User: One arginine stands out on this target. It sits in a loop, and several residues of the antibody light chain crowd around it. The target is the CHC2 zinc finger domain-containing protein from Pelagicoccus sp. SDUM812002, and the binder is an antibody Fv.
Target sequence: MGKYVNKDSVLRIKKAVEICDHIQSQFPLRRDGELLRGCSPFCGDPRNQCLAVDRTKQRFRCERTGIAGDVIEFEMRSNGIEFVEAVEMLALEYDVYIEYGRTRGFENRRRLNRQ
Starting template, VH and VL: VH: QVQLQQSGAELVKPGASVKLSCKASGYNFDYDIIYWVKQRPGQGLEWIGEIFTFDDDTNFNEKFKSKATLTVDKSSSTAYMQLSSLTSEDSAVYYCTRDGILNYWGQGTLVTVSA VL: DIQMTQSPASLSVSVGETVTITCRASENINGALAWYQQKQGKSPQLLVYAASELADGVPSRFSGSGSGTQYSLKINSLQSEDFGSYYCQHTYSGRYTFGGGTKLEIK

This is the structural model for those sequences.
């Protein structure tokens, strides 16, 4: 298990995972205009509707805590895990190929100039 | 340890522009949200806007949308804010801060606009 | 935009007293409220988030409360290091508005 996931792998994750569908698979969300809303896993009152998810921007925000980001940040914060582990969990769930270390995968693509 | 180191004080003339920097260290800057806050002397705090360092997505307080431009340079782990068409109303301390439950603030940059 | 009205604007108190600072939102912000402390010449520091949750390292003499449009920060048994300025901030709807601040001074 590597300590660093290259940028192309992160971009593949973000392209493969639609944030609204991903979060909705775990937490009830309801359409509210351009946003989806639900109970935030980040604040202490599960009855509130302070989680907002923006399908166009592919971002979420917990309006009570200010915790915000994309789907990877959501996994980090909701599961209490670091960036690499969140990427690995999403890669497994969505069957996405990831590469560790910046040098070998990234440099090969640059030398080939076809990726 | 997480640090946000801001550029030094600026003395500028009305009508000019200034570019302030916020250098991050001690965490993964490539995947973060950097916020900018204004504080006029002896006055309260105003939120200016935010930038997601991964994809440069921004969100602004409408009051500052035509005044401030936010950018990042991931290779130097530095966020920038450019203020344009400076007036005496822009004389303030400007802070960068990062998102989350935990609060990390830069030390502030004093901008003085003087004829 | 949601306006935040913070009161009082200033307060002169002695060490050991209990202080309450209030913040009113122009609309329901559903507990999306934070409190910050700023000592003179320093950056703001987070005290409370989500209306009532203490940030790490904040002494238990601080407490936040409120819902809807009305919120309070309480400081029990004031200490000498507690003097400075206090700001509320809402984070509702992806926007951030600070209250006007409360300056807490030694009597």
């Amino acid at each position: 298990m590597g300590k660093y996931v290259n940028k192309d792998s992160v971009l593949r994750i973000k392209k493969a995972v639609e944030i609204c569908d991903h979060i909705q698979s775990q937490f009830p969300l309801r359409r509210d205009g351009e946003l989806l809303r639900g109970c935030s896993p980040f604040c202490g009152d599960p009855r509130n509707q302070c989680l907002a998810v923006d399908r166009t921007k592919q971002r979420f925000r917990c309006e009570r805590t200010g915790i915000a980001g994309d789907v990877i940040e959501f996994e980090m914060r909701s599961n209490g895990i670091e960036f690499v582990e969140a990427v690995e969990m999403l890669a497994l769930e969505y069957d996405v190929y990831i590469e560790y270390g910046r040098t070998r995968g990234f440099e090969n693509r640059r030398r080939l100039n076809r990726q | 340890q997480v640090q946000l180191q801001q550029s030094g004080a600026e003395l500028v003339k009305p009508g000019a522009s200034v570019k302030l920097s916020c250098k991050a260290s001690g965490y993964n800057f490539d995947y973060d949200i950097i916020y900018w806050v204004k504080q006029r002397p002896g006055q309260g705090l105003e939120w200016i806007g935010e930038i997601f360092t991964f994809d440069d997505d921004t969100n602004f307080n409408e009051k500052f949308k035509s005044k401030a431009t936010l950018t990042v340079d991931k290779s130097s782990s530095t966020a920038y804010m450019q203020l344009s068409s400076l007036t005496s109303e822009d004389s303030a301390v400007y802070y960068c801060t990062r998102d989350g439950i935990l609060n990390y603030w830069g030390q502030g940059t004093l901008v003085t606009v003087s004829a | 935009d949601i306006q935040m009205t913070q009161s009082p604007a200033s307060l002169s108190v002695s060490v050991g007293e209990t202080v309450t600072i209030t913040c009113r939102a122009s609309e329901n912000i559903n507990g999306a409220l934070a409190w910050y402390q700023q000592k003179q010449g320093k950056s703001p520091q987070l005290l409370v988030y989500a209306a009532s949750e203490l940030a790490d390292g904040v002494p238990s003499r601080f407490s936040g409360s409120g819902s809807g449009t009305q919120y309070s920060l309480k400081i029990n048994s004031l200490q000498s290091e507690d003097f400075g300025s206090y700001y509320c901030q809402h984070t509702y709807s992806g926007r951030y508005t600070f209250g006007g601040g409360t300056k807490l001074e030694i009597k």
Numbering simply runs along each chain as shown. Which arginine is it, and what surrounds it?

Advisor: It is target Arg64. In the starting model, VL Asn30 and VL Ala50 each reach it with a backbone hydrogen bond, and VL Ala32 and Ala50 rest against it. VH covers a different area. Its Phe54 lies on a helix patch of target Lys7, Val10, Leu11 and Lys14, its Tyr31 hydrogen-bonds to target Asp70, and its acids Glu50, Asp55 and Asp57 pair with target Arg59, Arg61 and Lys14. All of this is computed: the structures and the binding outcomes are predictions, and nothing has been measured.

User: Start beside that arginine, with VL Y49F. What does the tyrosine do first?

Advisor: VL Tyr49 is a framework residue lying against target Thr65. The mutation is predicted to be neutral, so the template stays as it is. Phe49 only grazes target Arg64 and Thr65, while VL Tyr92 picks up a hydrogen bond to target Arg37. The tyrosine's hydroxyl has no hydrogen bond to the target in the model, which probably explains why removing it costs little.

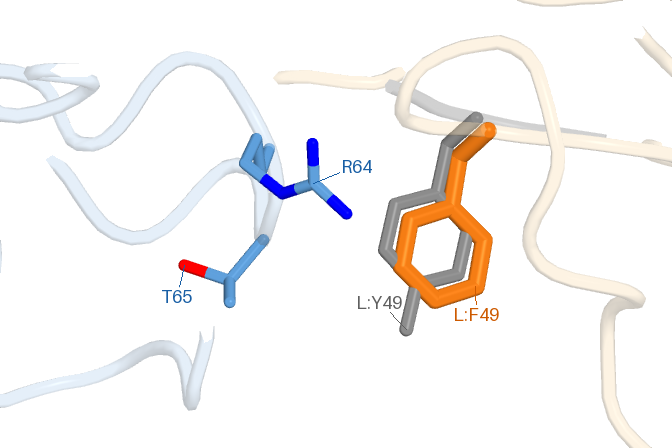
VL Y49F near target Arg64 and Thr65, with the old side chain in gray, the new one in orange and the target residues in blue. Dashes in these pictures mark polar contacts in a single prediction; the text counts only contacts that most of the models share.

User: Now the heavy chain, with N28I in CDR-H1.

Advisor: VH Asn28 makes only slight contact with target Phe83. Swapping it for isoleucine leaves predicted affinity about level, and the template is unchanged. Ile28 does settle against Phe83, a sensible match of two nonpolar side chains, but one more contact of this kind seems to add little here.

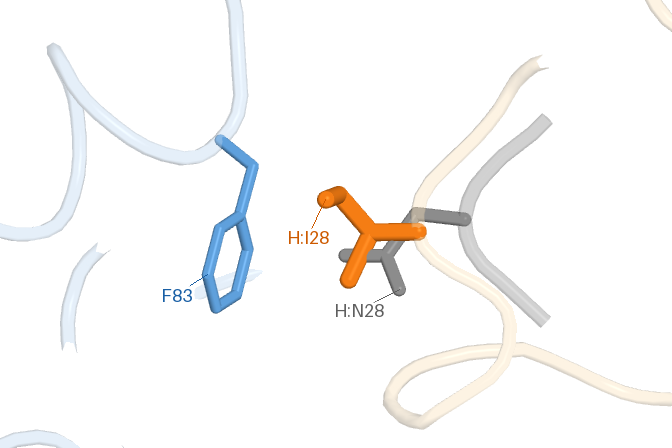
VH N28I beside target Phe83.

User: What about VH F54R, on the helix patch?

Advisor: Phe54, in CDR-H2, covers target Lys7, Val10, Leu11 and Lys14. In silico, the variant performs about as well as the template, which is kept. Arg54 merely brushes Val10, and VH Phe52 loses its contact with target Asp70. An arginine near two lysines should be a poor match in charge, so the contacts don't explain why the result holds level.

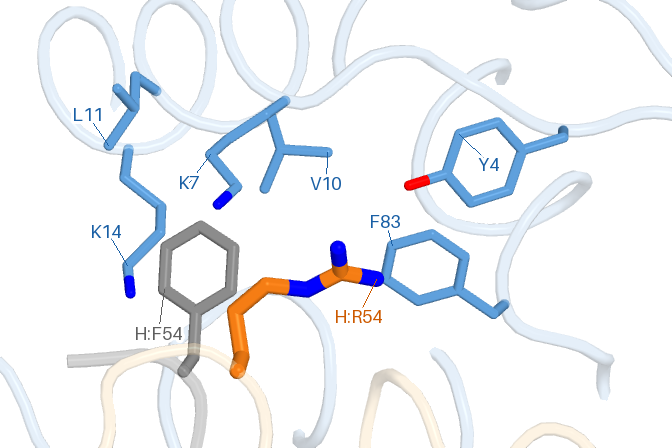
VH F54R over the target helix patch, with Tyr4, Lys7, Val10, Leu11, Lys14 and Phe83 drawn.

User: Back to Arg64. VL A50E puts an acid next to a base. How does that fare?

Advisor: Ala50, in CDR-L2, touches Arg64 with its side chain and hydrogen-bonds to it through its backbone. The mutation is computed to be strongly unfavorable, and it is dropped. The model finds no reliable placement for the complex, so there are no new contacts to interpret. Opposite charges alone would suggest a gain, so the likelier problem is the size of glutamate where a small alanine sat close to the target.

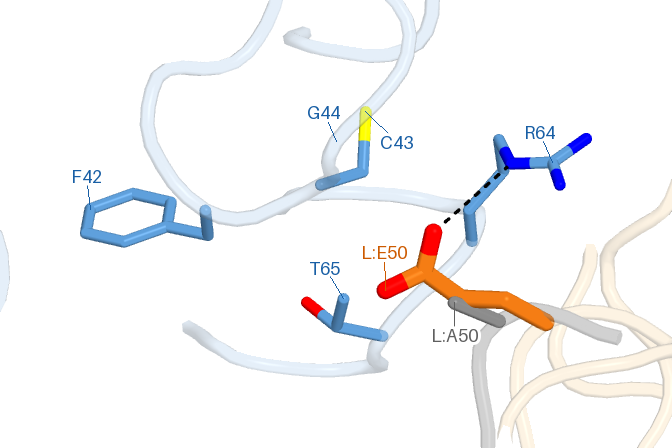
VL A50E near target Phe42, Cys43, Gly44, Arg64 and Thr65.

User: And VL G31K, which brings a positive charge toward the same arginine?

Advisor: Gly31, in CDR-L1, hardly meets Arg64. Predicted affinity rises sharply with lysine, and this variant becomes the new template. Lys31 lies along Arg64, and the side chain of VL Asn30 now hydrogen-bonds to Arg64 too, although VL Ala32 and the Ala50 backbone let go of it. The like charges argue against this pairing, so the benefit more likely comes from the length of the lysine chain, which offers a surface that glycine lacks.

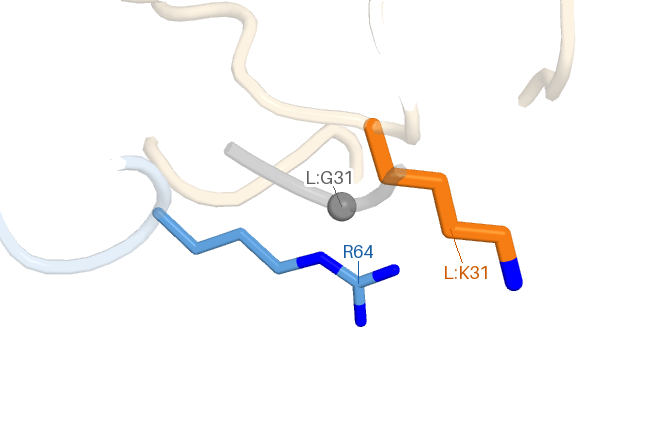
VL G31K alongside target Arg64.

User: With Lys31 in place, try VH position 54 again, this time F54E.

Advisor: In this template Phe54 rests on target Val10, Leu11 and Lys14. Glutamate is predicted to be neutral, and the template stays. Glu54 forms a salt bridge with Lys14 but also sits near the like charge of target Asp70. Meanwhile VH Asp55 gives up its own salt bridge with Lys14. One acid seems to replace another at the same lysine, which would fit the lack of net change.

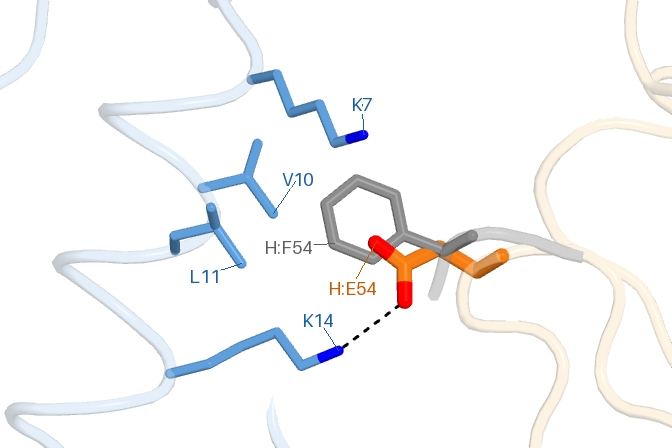
VH F54E near target Lys7, Val10, Leu11 and Lys14.

User: Next, four mutations at once: VH D99G, G100P and I101P in CDR-H3, plus VL K31G.

Advisor: Beforehand, VH Asp99 has no steady contact, Gly100 skims target Gly66, Ile101 sits against Thr65, and VL Lys31 lies on Arg64. The variant underperforms the template by a wide margin in silico, and none of the four is kept. Pro100 does gain contacts with target Gly66 and Ile67 and a backbone hydrogen bond to Arg77, but Pro101 has a weaker hold on Thr65, and Gly31 has lost the lysine's grip on Arg64. K31G simply reverses the previous gain, which could account for much of the fall. Whether the prolines add to the damage can't be separated.

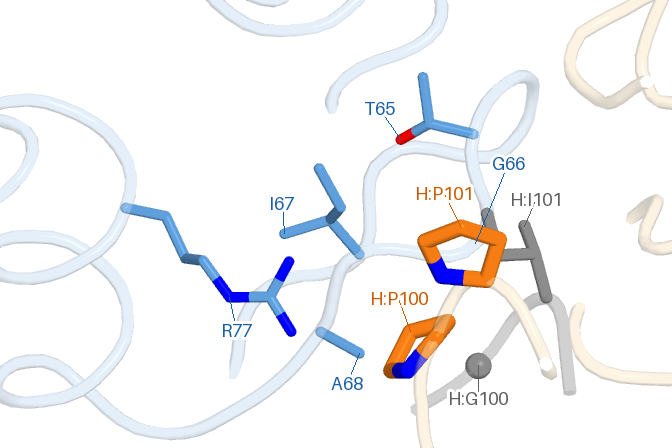
VH G100P and I101P near target Thr65, Gly66, Ile67, Ala68 and Arg77.

User: Then a single mutation in CDR-L3, VL G94F.

Advisor: Gly94 has only a light touch on target Arg61. Phenylalanine outperforms it in silico by a clear margin, and the variant becomes the template. Phe94 lies against target Leu35, Ala52, Asp54, Arg59, Phe60 and Arg61. A large aromatic side chain probably covers nonpolar surface here that glycine leaves bare.

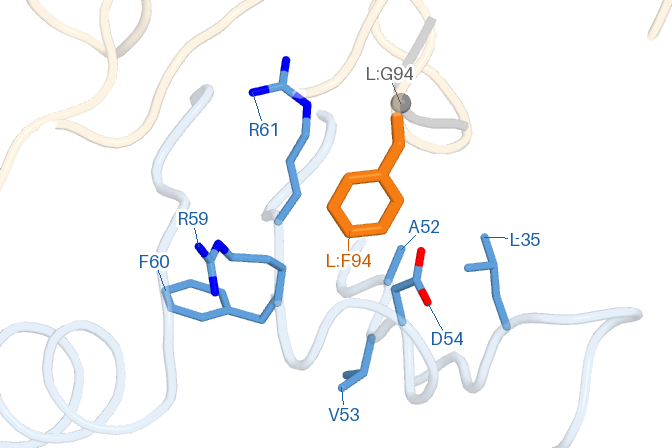
VL G94F among target Leu35, Ala52, Val53, Asp54, Arg59, Phe60 and Arg61.

User: VH R98H, in CDR-H3?

Advisor: Arg98 rests on target Leu112 but lies close to target Arg109, a like charge. Histidine makes no measurable-looking difference in the predictions: the mutation is neutral and isn't carried forward. His98 has no steady contact with the target. Losing the leucine contact may be offset by losing the repulsion.

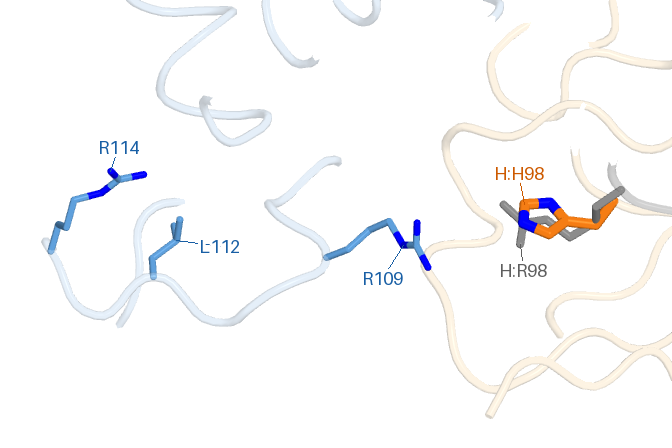
VH R98H near target Arg109, Leu112 and Arg114.

User: What happens with VH F52Y?

Advisor: Phe52, in CDR-H2, contacts target Arg59 and Asp70. Tyrosine is computed to be neither favorable nor unfavorable, and the template keeps its phenylalanine. Tyr52 holds on to Arg59 but not Asp70. The two side chains are both aromatic and similar in size, which probably makes them close to interchangeable here.

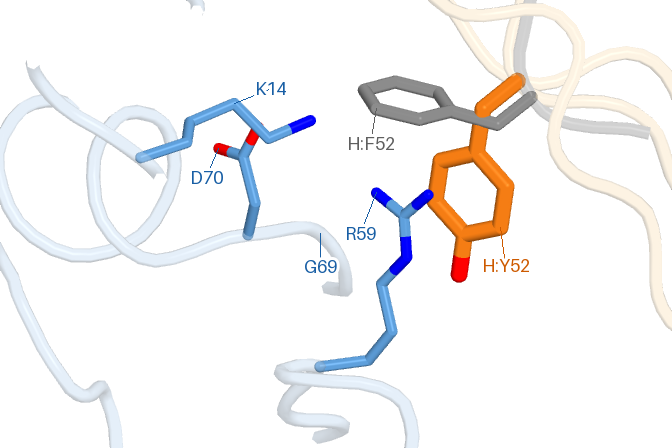
VH F52Y near target Lys14, Arg59, Gly69 and Asp70.

User: Position 54 once more, with VH F54V.

Advisor: In the current template Phe54 touches target Lys7, Val10, Leu11 and Lys14, and also Phe106. Predicted affinity falls with valine, so the mutation is rejected. The pose shifts, and Val54 only skims Val10, Lys14 and Asp70. Valine is probably too short to cover the patch. That can't be the whole story, because arginine also lost most of these contacts, in the starting template, at no predicted cost.

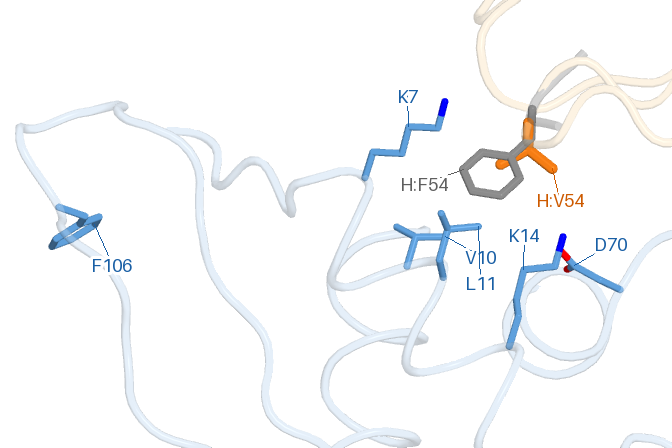
VH F54V near target Lys7, Val10, Leu11, Lys14, Asp70 and Phe106.

User: Another set of four: VH D55N and L102A, with VL K31P and Y49V.

Advisor: VH Asp55 forms a salt bridge with target Lys14, while Leu102 has no steady contact. VL Lys31 lies on Arg64, and Tyr49 lightly touches Arg64 and Thr65. Together the mutations are predicted to be severely deleterious, and the template stands. No reliable pose emerges, so there are no new contacts to read. Losing the acid facing Lys14 and the long chain on Arg64 could both matter, but the variant can't say which mutation does the harm.

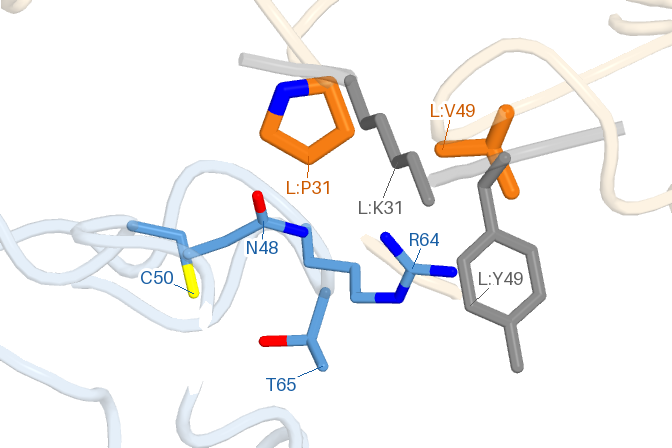
VL K31P and Y49V near target Asn48, Cys50, Arg64 and Thr65.

User: VH Y31N, on its own?

Advisor: Tyr31, in CDR-H1, hydrogen-bonds to target Asp70, leans on Asp70, Phe83 and Phe106, and adds a backbone hydrogen bond to Arg109. The asparagine variant falls far below the template in silico and is discarded. The pose shifts, and Asn31 keeps only faint contact with Asp70, Glu73 and Phe83. Asparagine is still polar, so the likely loss is the broad aromatic ring.

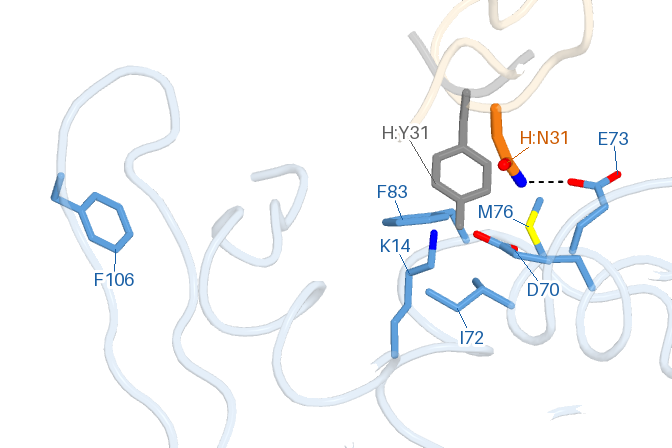
VH Y31N near target Lys14, Asp70, Ile72, Glu73, Met76, Phe83 and Phe106.

User: Would VH F54L behave like the valine?

Advisor: The phenylalanine it replaces still covers Lys7, Val10, Leu11, Lys14 and Phe106 of the target. Leucine is predicted to be neutral, unlike valine, and the template doesn't change. Leu54 keeps contact with Lys14 and Phe106. Its extra length over valine, with the same nonpolar character, may be enough to hold the patch.

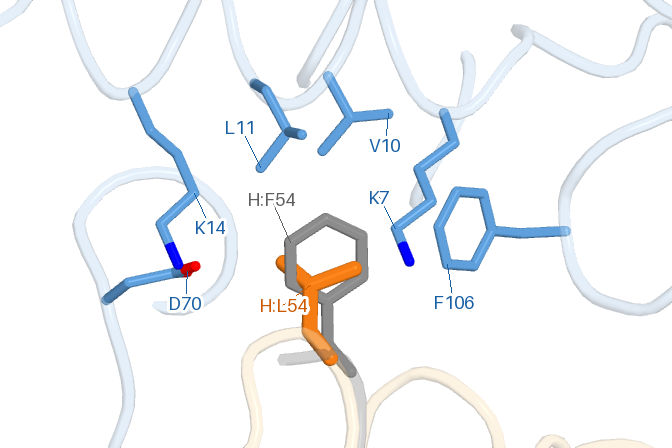
VH F54L near target Lys7, Val10, Leu11, Lys14, Asp70 and Phe106.

User: And VH D30N, which removes a charge from CDR-H1?

Advisor: Asp30 just reaches target Phe106. Predicted affinity neither rises nor falls appreciably, and the aspartate remains in the template. Asn30 has no steady contact, though neighboring Tyr31 moves onto target Ile72. Asp30 has no charged partner on the target in this template, so its charge is probably dispensable.

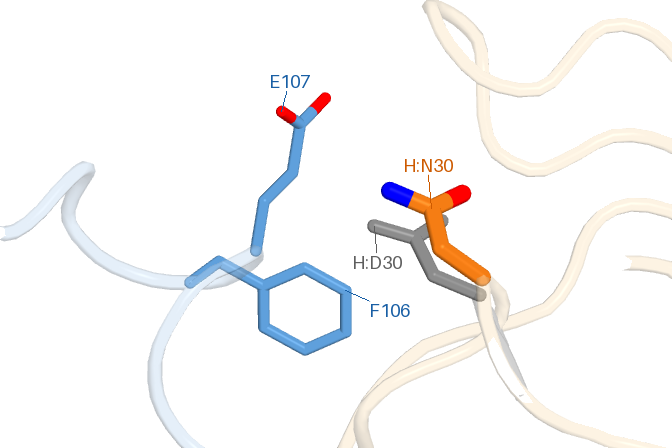
VH D30N near target Phe106 and Glu107.

User: Four more together: VH G26T, F54D and R98F, with VL Y92N.

Advisor: VH Gly26 touches nothing steadily. Phe54 covers the helix patch and Phe106, Arg98 rests on target Leu112 near Arg109, and VL Tyr92 lies against target Arg37 and Glu63. The combination is computed to be highly unfavorable, and all four are left out. The pose shifts. Asp54 forms salt bridges with target Lys14 and Arg59 but sits near Asp70, Asn92 only grazes Glu63, and Thr26 and Phe98 find no steady contact. Giving up two aromatic contacts, at VH 54 and VL 92, may outweigh the new salt bridges, but no single mutation can be blamed.

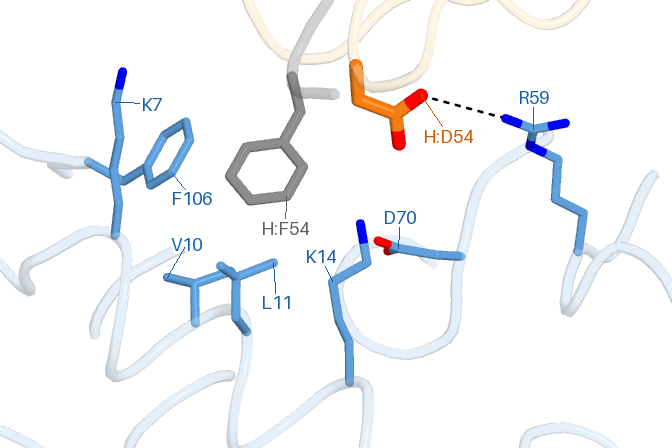
VH F54D near target Lys7, Val10, Leu11, Lys14, Arg59, Asp70 and Phe106.

User: Now VH D99G and L102F with VL S93G and Y96F.

Advisor: VH Asp99 barely meets target Arg114, and Leu102 has no steady contact. VL Ser93 hydrogen-bonds to Glu63 through its backbone, and Tyr96 rests on Arg61. The set is predicted to be beneficial, a clear step up, and all four mutations enter the template. Gly93 now makes backbone hydrogen bonds to both Arg61 and Glu63, VH Gly100 adds another backbone bond to Arg61, and Phe96 stays on Arg61. Gly99 and Phe102 have no steady contact. The firmer hold on Arg61 is a plausible reason, but the credit can't be divided among the four.

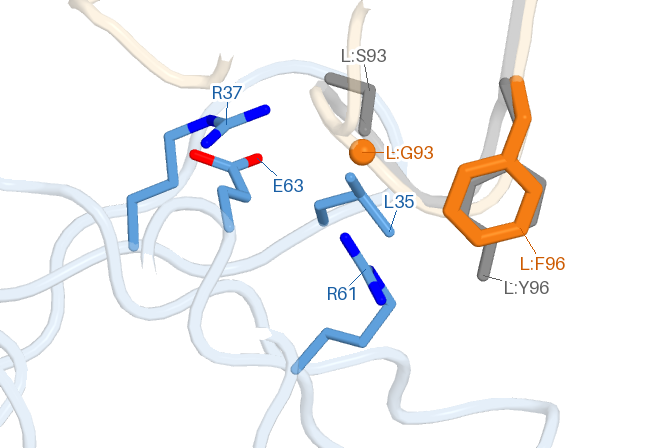
VL S93G and Y96F near target Leu35, Arg37, Arg61 and Glu63.

User: So which design ends up best overall?

Advisor: That last variant does, and it is predicted to be far better than the starting design. It carries VL G31K, G94F, S93G and Y96F, and VH D99G and L102F.
Final design, VH and VL: VH: QVQLQQSGAELVKPGASVKLSCKASGYNFDYDIIYWVKQRPGQGLEWIGEIFTFDDDTNFNEKFKSKATLTVDKSSSTAYMQLSSLTSEDSAVYYCTRGGIFNYWGQGTLVTVSA VL: DIQMTQSPASLSVSVGETVTITCRASENINKALAWYQQKQGKSPQLLVYAASELADGVPSRFSGSGSGTQYSLKINSLQSEDFGSYYCQHTYGFRFTFGGGTKLEIK

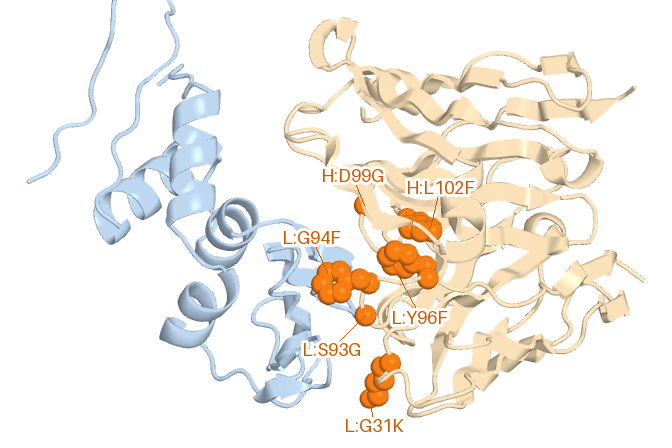
The whole final complex, with the target in pale blue, the binder in pale orange and the side chains that differ from the start as orange spheres.

User: What does this target want from a binder, then?

Advisor: The predictions favor a light chain that covers the target's arginines with long or aromatic side chains. At VL 31 they favor lysine over glycine on Arg64. Proline there appears only in a failing set, so its own effect is unknown. At VL 94 they favor a large aromatic against Leu35, Phe60 and the residues around them. VL 50 is best kept small, since glutamate there is predicted to be very costly. Glycine at VL 93 and phenylalanine at VL 96 come recommended only as part of a set.

On the heavy chain, the clearest requirement is tyrosine at position 31, facing Asp70 and Phe83. Position 52 accepts either phenylalanine or tyrosine. Position 54 is more forgiving than its many contacts suggest: leucine, arginine and glutamate are all predicted to be neutral, valine is worse, and aspartate is seen only in a failing set. The acids at 50, 55 and 57 face basic target residues and are sensible to keep, though no variant tests any of them alone.

Histidine at VH 98, asparagine at VH 30, isoleucine at VH 28 and phenylalanine at VL 49 change little, so those positions look less critical. Prolines at VH 100 and 101 call for caution, but their effect was never separated from the loss of Lys31.